Student: The target is an Enterococcus FIVAR domain-containing protein: VKQLVKVPTKEVDKTNLLKIIKENEKHQEKDYTASSGKAYSEALKQAQTVADQTTATQAEVDQAEAKLRSAVKQLVKVPTKEVDKTNLLKIIKENEKH

The starting antibody Fv, numbered sequentially along each chain, is: VH: EVQLVQSGAEVKKPGASVKVSCKASGYTFKYKSIYWVRQAPGQGLEWIGEIFPVIGDTNFNEKFKSRATLTVDTSTSTAYLELSSLRSEDTAVYYCARGGYNIYWGQGTLVTVSS VL: DIQMTQSPSSLSASVGDRVTITCKASQNVGDELAWFQQKPGKAPKGLIRSASTLLSGVPSRFSGSGSGTDFTLTISSLQPEDFATYYCQQNYNRPLTFGQGTKVEIK

The two are predicted to dock like this:
């Protein structure tokens, strides 16, 4: 009689990954600087892809969570509402020389 | 285009239950919360609770927690609010809204509770 | 729970007027505040999110300002279609809570 080896039955735990996706659902890329907003949107897309994969390993889930958590922490808002007159004035001044 | 389309008006007696549906389209349903909000006639807005569809995780306003049940069917992109033990003060328009800032709202479902 | 208090509860104004509505939170909500417009028999319509970000399709006469506990919605030149009830809502903590509403009426 062969000895049965108990195979670990614990499924990959996606709870923390799904929680951080939920907690950050309010963020929109356009509210942030191009670099921080893009990093966030890429991390979010990767997180959802990993969440959808039934074959994802715990290491992949934890990495996607950490990447999304880091991207959220590094979000930088664009300044609200002030028209950037500096660039406009430079363009006007350059055109006056021609 | 994001749309939330709710089930039709209901008339109920005190003590009954009602189940309101909210069918979502135009976005990835399972990764955005659905909020439920109600408005009694001539009154303001009151948040009932929310559900995160992919795992069914819920949060409730304590006022409703004992009587409200939130569920989803991700295969049909539909959320449900069930409110039990209805009273006349539960007469209201019930709205679903997509989470994240609830800027997308269903059209509302009037629930009338009367003897 | 975070209490949201709007002022005034109602106001009368004429077309072309500048209208200011305030919303005060009982504790700091950062910039996690939204403004909604509601007309009779209709669902609320989003105007502003994140205290000051105007939603797509909302006229530029609407603006929002503030952070922390004190927030303002301004309509710079009131139009006939702006007579409605306005609500603020905090999105910082559960339960989500709304102000009691401000009804803007024709003078």
């Amino acid at each position: 009689v062969k000895q049965l080896v108990k195979v670990p039955t614990k499924e990959v735990d996606k709870t923390n990954l799904l929680k951080i996706i939920k907690e950050n659902e309010k963020h929109q890329e356009k509210d942030y600087t191009a670099s921080s907003g893009k990093a966030y949107s890429e991390a979010l897309k990767q997180a959802q892809t990993v969440a959808d994969q039934t074959t994802a390993t715990q290491a992949e889930v934890d990495q996607a969570e950490a990447k999304l958590r880091s991207a959220v922490k590094q979000l930088v808002k664009v300044p609200t509402k002030e028209v950037d007159k500096t660039n406009l004035l430079k363009i006007i001044k350059e055109n006056e020389k021609h | 285009e994001v749309q939330l389309v709710q089930s039709g008006a209901e008339v109920k007696k005190p003590g009954a239950s009602v189940k309101v549906s909210c069918k979502a389209s135009g976005y990835t349903f399972k990764y955005k919360s659905i909020y439920w909000v109600r408005q009694a006639p001539g009154q303001g807005l009151e948040w009932i609770g929310e559900i995160f569809p992919v795992i069914g995780d819920t949060n409730f306003n304590e006022k409703f927690k004992s009587r409200a049940t939130l569920t989803v069917d991700t295969s049909t992109s539909t959320a449900y609010l069930e409110l039990s033990s209805l009273r006349s003060e539960d007469t209201a328009v019930y709205y679903c809204a997509r989470g994240g800032y609830n800027i997308y709202w269903g059209q509302g479902t009037l629930v009338t509770v009367s003897s | 729970d975070i209490q949201m208090t709007q002022s005034p509860s109602s106001l009368s104004a004429s077309v072309g007027d500048r209208v200011t509505i305030t919303c005060k939170a009982s504790q700091n909500v950062g910039d996690e505040l939204a403004w909604f417009q509601q007309k009779p028999g209709k669902a609320p319509k989003g105007l502003i999110r994140s205290a000051s970000t105007l939603l797509s399709g909302v006229p530029s006469r609407f603006s929002g300002s503030g952070s922390g506990t004190d927030f303002t919605l301004t309509i710079s030149s009131l139009q006939p279609e702006d007579f409605a009830t306005y609500y603020c809502q905090q999105n910082y903590n559960r339960p989500l809570t709304f102000g009691q509403g401000t009804k803007v009426e024709i003078k």

Tutor: Every structure and outcome here is a computed prediction, not a laboratory measurement.

Student: Does heavy p.Ile55Leu + p.Asn102Asp favour binding or disfavour it?

Tutor: Favours it, by prediction. In CDR-H2, Leu55 keeps isoleucine's contact with target Leu18 and also reaches Lys19. In CDR-H3, Asp102 hydrogen-bonds to target Gln28, where asparagine has no steady partner. Heavy Asp57 also gains a salt bridge to target Lys22, and light Asn91 a backbone hydrogen bond to target Lys26. Either change could be responsible, and both enter the parent sequence.

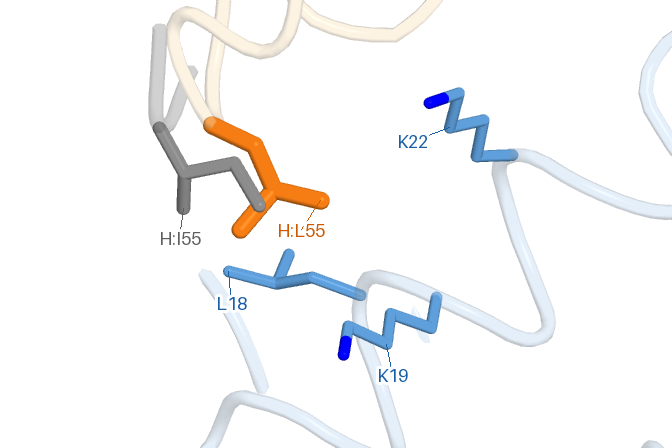
Heavy p.Ile55Leu beside target Leu18, Lys19 and Lys22, with the old side chain gray, the new one orange and the target's residues blue. These views use one predicted model apiece and draw its polar contacts as dashes; the discussion ignores those that don't recur across predictions.

Student: Say we put heavy p.Leu55Val + p.Tyr101Leu into that parent sequence. Gain, loss, or no real change in binding?

Tutor: A predicted loss. The shorter Val55 keeps target Leu18 but gives up Lys19, while Leu101 in CDR-H3 touches target Gln28 as well as tyrosine's partner, Lys26. Heavy Phe52 also loses its packing against target Ile21, and light Arg49 against target Gln28. Looser packing may be the cause. Neither change is kept.

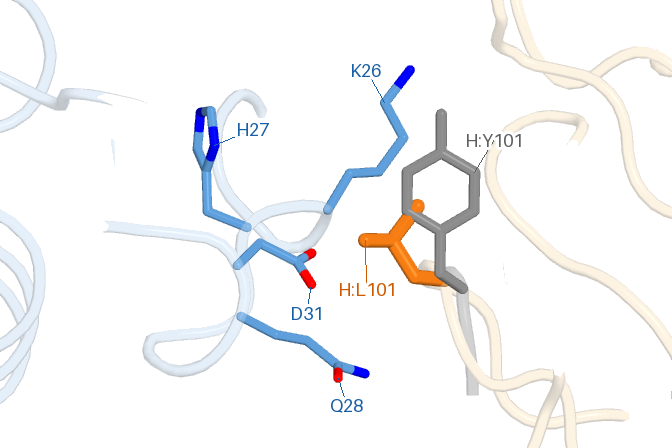
Heavy p.Tyr101Leu near target Lys26, His27, Gln28 and Asp31, with the old binder laid onto the new pose.

Student: Is heavy p.Tyr101Ala expected to increase affinity?

Tutor: Yes, an increase is expected. Alanine retains the contact with target Lys26 and adds Gln28, although light Asn91 loses its bond to that lysine. A methyl group may fit this target loop more comfortably than a bulky ring. Ala101 joins the parent sequence.

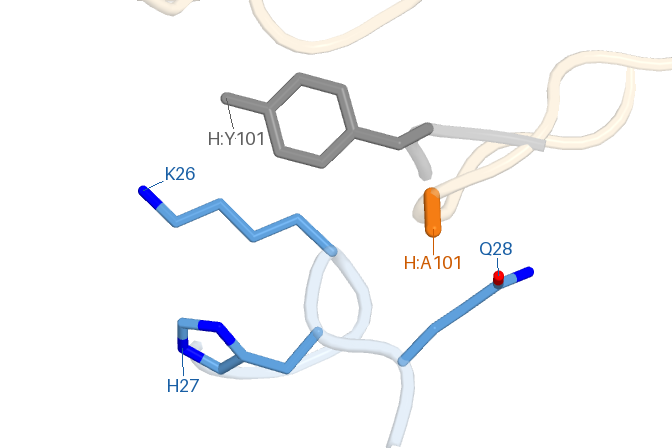
Heavy p.Tyr101Ala beside target Lys26, His27 and Gln28.

Student: Consider heavy p.Lys30Asn + p.Tyr31Phe. Does it raise, lower, or preserve binding?

Tutor: Lowers it, as modelled. In CDR-H1, Lys30 forms a salt bridge with target Asp52, which asparagine only grazes. Phe31 still lies against target Ile21, Gln48, Ala51 and Asp52, but lacks tyrosine's hydrogen bonds to Asp52 and the Gln48 backbone. Losing the polar contacts around Asp52 probably hurts, and the mutant is dropped.

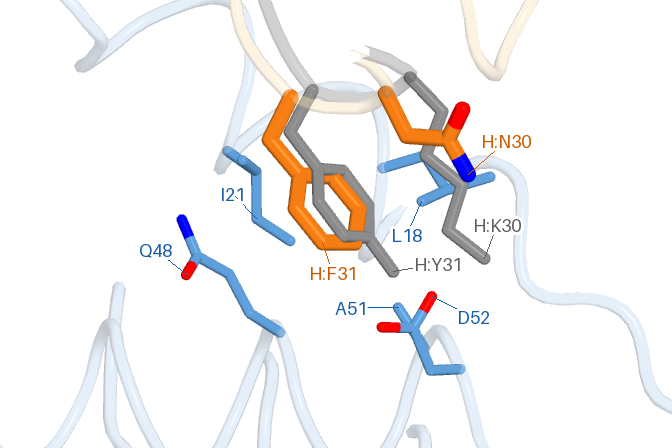
Heavy p.Lys30Asn + p.Tyr31Phe with target Ile21, Gln48, Ala51 and Asp52.

Student: Up, down, or flat: binding after heavy p.Thr28Asn + p.Lys30Arg?

Tutor: Flat, in the prediction. Arginine keeps the salt bridge to target Asp52, suggesting that either positive side chain serves. Nearby, Thr28 has no steady contact and Asn28 merely brushes target Gln48. The parent sequence stands.

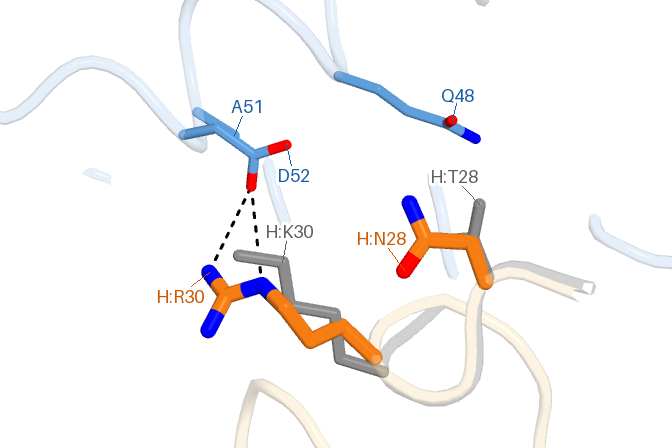
Heavy p.Thr28Asn + p.Lys30Arg near target Gln48, Ala51 and Asp52.

Student: Does heavy p.Thr28Asn + light p.Asn91Gln favour binding or disfavour it?

Tutor: Neither, the prediction suggests. Heavy Asn28 again skims target Gln48, and light position 91, in CDR-L3, has no stable partner before or after. Heavy Tyr31 loses its bond to the target Gln48 backbone, so that bond may be dispensable. Neither change is carried forward.

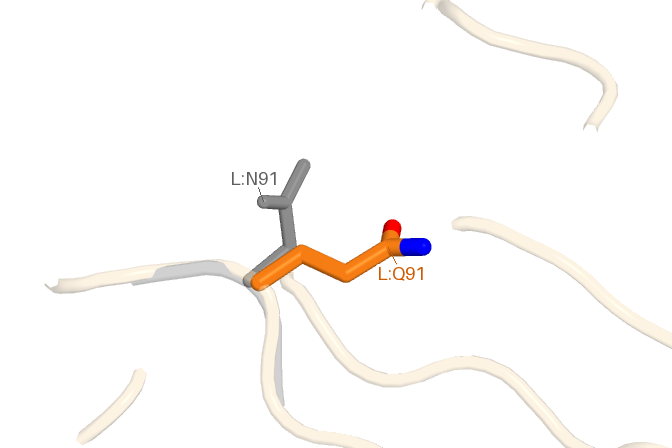
Light p.Asn91Gln, with no target residue close enough to draw.

Student: Say we introduce heavy p.Tyr31Arg + p.Lys32Tyr. Gain, loss, or no real change?

Tutor: A large predicted loss. The changes remove Tyr31's ring from the target patch around Ile21 and Ala51, and replace Lys32, which bonds to the target Glu25 backbone. Flexible, charged arginine may suit that patch poorly, but the mutant cannot be placed reliably, so its contacts are unknown. It is set aside.

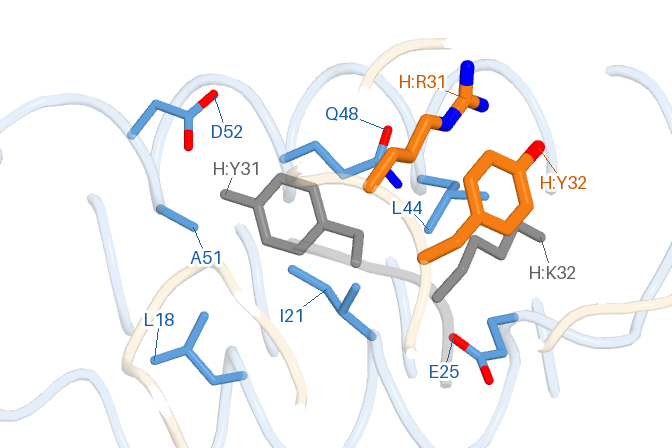
Heavy p.Tyr31Arg + p.Lys32Tyr with target Ile21, Glu25, Gln48, Ala51 and Asp52.

Student: Is heavy p.Leu55Thr + light p.Arg49Lys expected to increase affinity?

Tutor: No; it is expected to stay about level. Thr55 touches target Leu18 but not Lys19. In the light framework, Lys49 preserves the salt bridge to target Asp31, trading a hydrogen bond to target Gln28 for one to the Lys26 backbone. Target Lys22 switches its salt bridge from heavy Asp57 to heavy Glu50 and lies near the like charge of light Arg94. Heavy Phe52 loses target Ile21, while heavy Ala101 gains a backbone bond to target Glu25. These shifts may cancel, and the parent sequence stays.

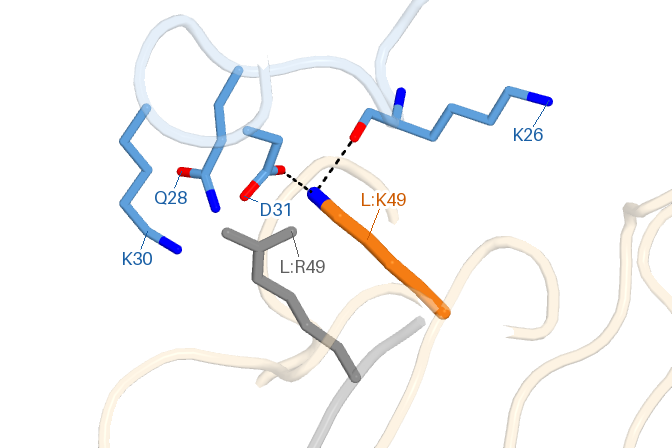
Light p.Arg49Lys beside target Lys26, Gln28, Lys30 and Asp31.

Student: Consider heavy p.Lys30Ala + p.Ser33Pro. Does it raise, lower, or preserve binding?

Tutor: Lowers it sharply, by prediction, leaving no trustworthy pose. Ser33, in CDR-H1, hydrogen-bonds to target Glu25 through both backbone and side chain, and proline has neither an amide hydrogen nor a hydroxyl. Alanine, in turn, cannot form a salt bridge with target Asp52. Both may contribute, and neither is kept.

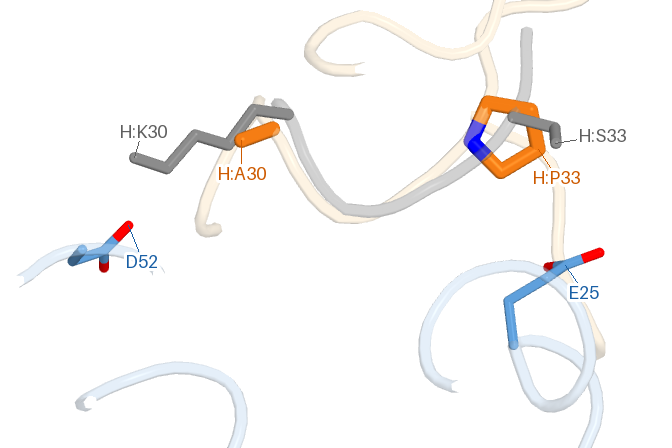
Heavy p.Lys30Ala + p.Ser33Pro with target Glu25 and Asp52.

Student: Up, down, or flat: binding after heavy p.Ser33Asn + p.Phe52Trp?

Tutor: Far down, as computed. In the parent sequence, Ser33 holds target Glu25, and Phe52 in CDR-H2 rests on target Ile21 and Lys22. Two larger side chains might crowd this area, though the mutant's placement is too uncertain to show it. It is discarded.

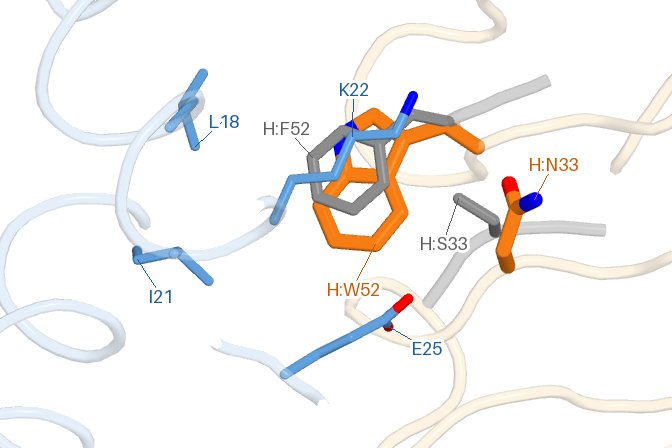
Heavy p.Ser33Asn + p.Phe52Trp with target Leu18, Ile21, Lys22 and Glu25.

Student: Does heavy p.Ile103Thr favour binding or disfavour it?

Tutor: Neither, as modelled. This CDR-H3 position makes no lasting target contact with either side chain. A contact appears elsewhere, between light Ser63 and target Glu82, without evident benefit. Ile103 stays.

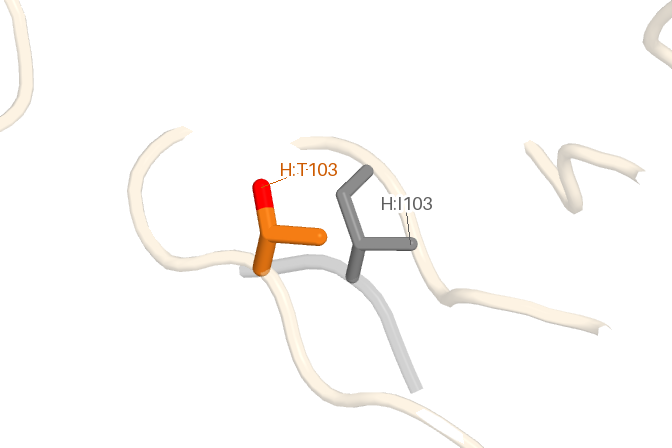
Heavy p.Ile103Thr, with no target residue near enough to show.

Student: Say we build in heavy p.Ser33Leu + p.Gly100Pro. Gain, loss, or no real change?

Tutor: A loss is predicted. Leu33 leans on target Glu25 without serine's hydrogen bonds, and Pro100 in CDR-H3 gives up glycine's faint contact with target Glu25 and Lys26. A hydrocarbon is probably a poor partner for the carboxylate, though proline may also constrain the loop. The parent sequence is retained.

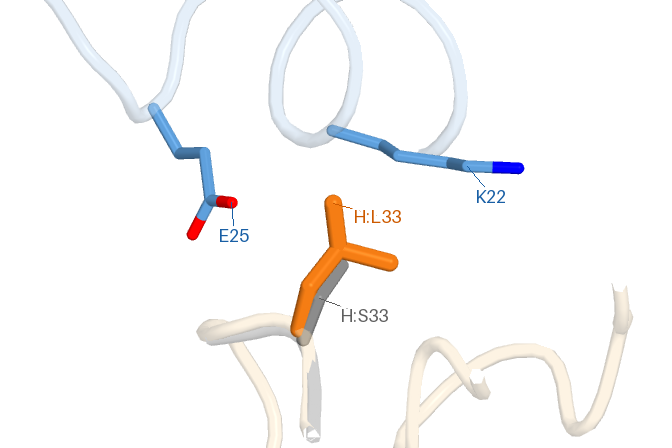
Heavy p.Ser33Leu near target Lys22 and Glu25, with the old binder laid onto the new pose.

Student: Is heavy p.Lys32His + p.Phe52His expected to increase affinity?

Tutor: No; a large decrease is expected. Lys32 bonds to the target Glu25 backbone and Phe52 covers target Ile21 and Lys22, but the histidines cannot be positioned with confidence. A smaller, more polar ring at 52 may cover that helix poorly, although the two effects cannot be separated. Both changes are dropped.

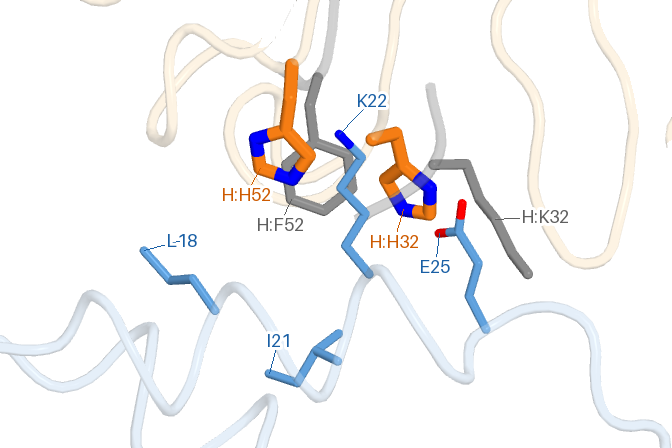
Heavy p.Lys32His + p.Phe52His with target Leu18, Ile21, Lys22 and Glu25.

Student: Consider heavy p.Tyr31Ser + p.Asp57Phe. Does it raise, lower, or preserve binding?

Tutor: Lowers it greatly, in the prediction, and no dependable arrangement emerges. Serine is presumably too small to replace Tyr31 against target Ile21, Gln48, Ala51 and Asp52, while phenylalanine lacks the charge that pairs Asp57, in CDR-H2, with target Lys22. The parent sequence stands.

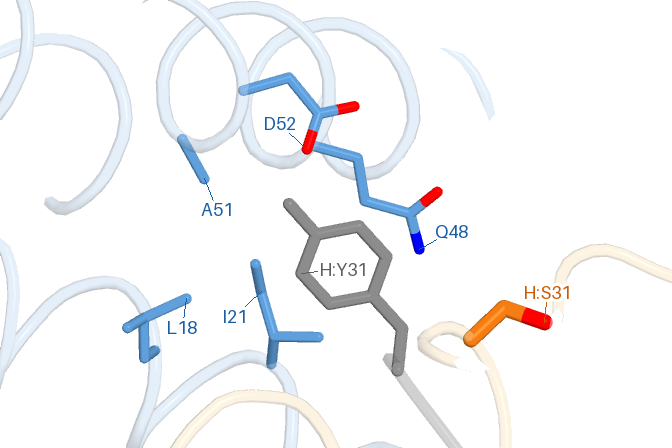
Heavy p.Tyr31Ser near target Ile21, Gln48, Ala51 and Asp52, with the mutant laid onto the earlier design's pose.

Student: Up, down, or flat: binding after heavy p.Lys32Leu?

Tutor: Flat, as computed. Leucine packs against target Glu25 instead of bonding to its backbone, and the heavy Gly100 backbone picks up a bond to that glutamate. Heavy Ala101 loses target Lys26, and heavy Asp102 and light Arg49 lose their bonds to target Gln28, all without clear cost. Lys32 therefore seems replaceable, though it stays.

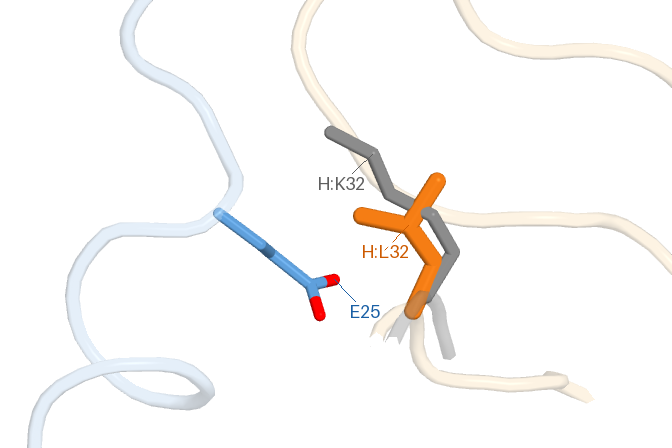
Heavy p.Lys32Leu beside target Glu25.

Student: Does heavy p.Gly56Arg favour binding or disfavour it?

Tutor: Neither, by prediction. Although this CDR-H2 position lies between two contacting residues, neither glycine nor arginine steadily engages the target. The change is not adopted.

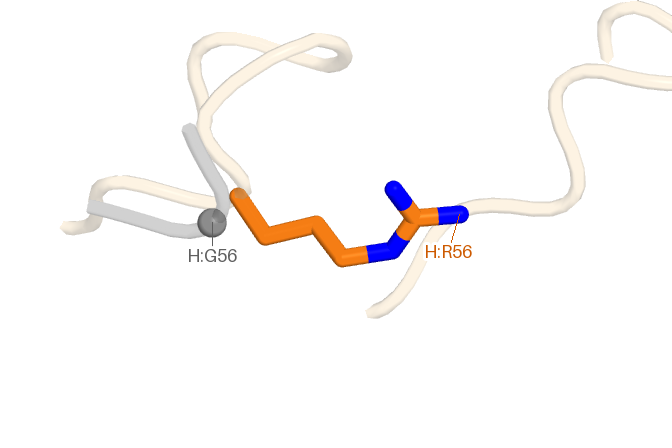
Heavy p.Gly56Arg, with no target residue within drawing range.

Student: Which design comes out best overall?

Tutor: Heavy p.Ile55Leu + p.Tyr101Ala + p.Asn102Asp. It is predicted to bind far better than the start, with moderate confidence in the interface. Its sequence is: VH: EVQLVQSGAEVKKPGASVKVSCKASGYTFKYKSIYWVRQAPGQGLEWIGEIFPVLGDTNFNEKFKSRATLTVDTSTSTAYLELSSLRSEDTAVYYCARGGADIYWGQGTLVTVSS VL: DIQMTQSPSSLSASVGDRVTITCKASQNVGDELAWFQQKPGKAPKGLIRSASTLLSGVPSRFSGSGSGTDFTLTISSLQPEDFATYYCQQNYNRPLTFGQGTKVEIK

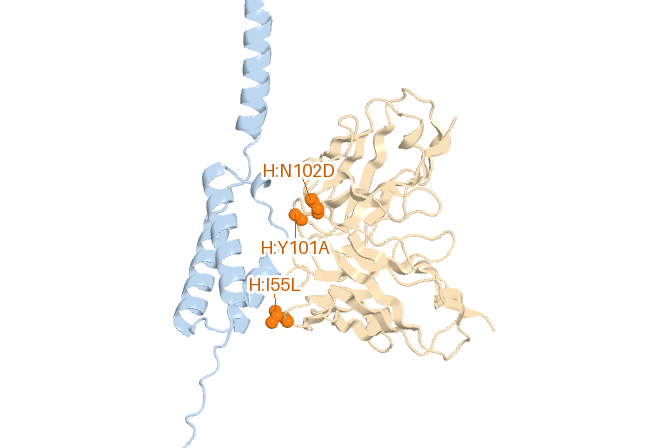
The whole final complex, with the target pale blue, the binder pale orange and the side chains that differ from the start as orange spheres.

Student: What does this target want from a binder?

Tutor: On the heavy chain, the predictions favour a positive residue at 30 for target Asp52, tyrosine at 31 to pack around target Ile21 and Ala51 and bond to Asp52, and a small hydrogen-bond donor, serine, at 33 for target Glu25. Along the target helix from Leu18 to Lys22, they favour hydrophobic heavy Phe52 and Leu55, supported by Val54 and the negative Asp57.

At the target's Lys26 to Gln28 loop, heavy 101 does better as alanine than tyrosine, the only gain traced to a single change, with heavy Asp102 bonding alongside. Light Asp31, Glu32 and Arg49 add salt bridges to target Lys77, Lys26 and Asp31, respectively.

The predictions argue against removing the charge at heavy 30, replacing heavy Tyr31 or Phe52, or putting proline or a larger side chain at heavy 33, although each of those warnings rests on paired changes.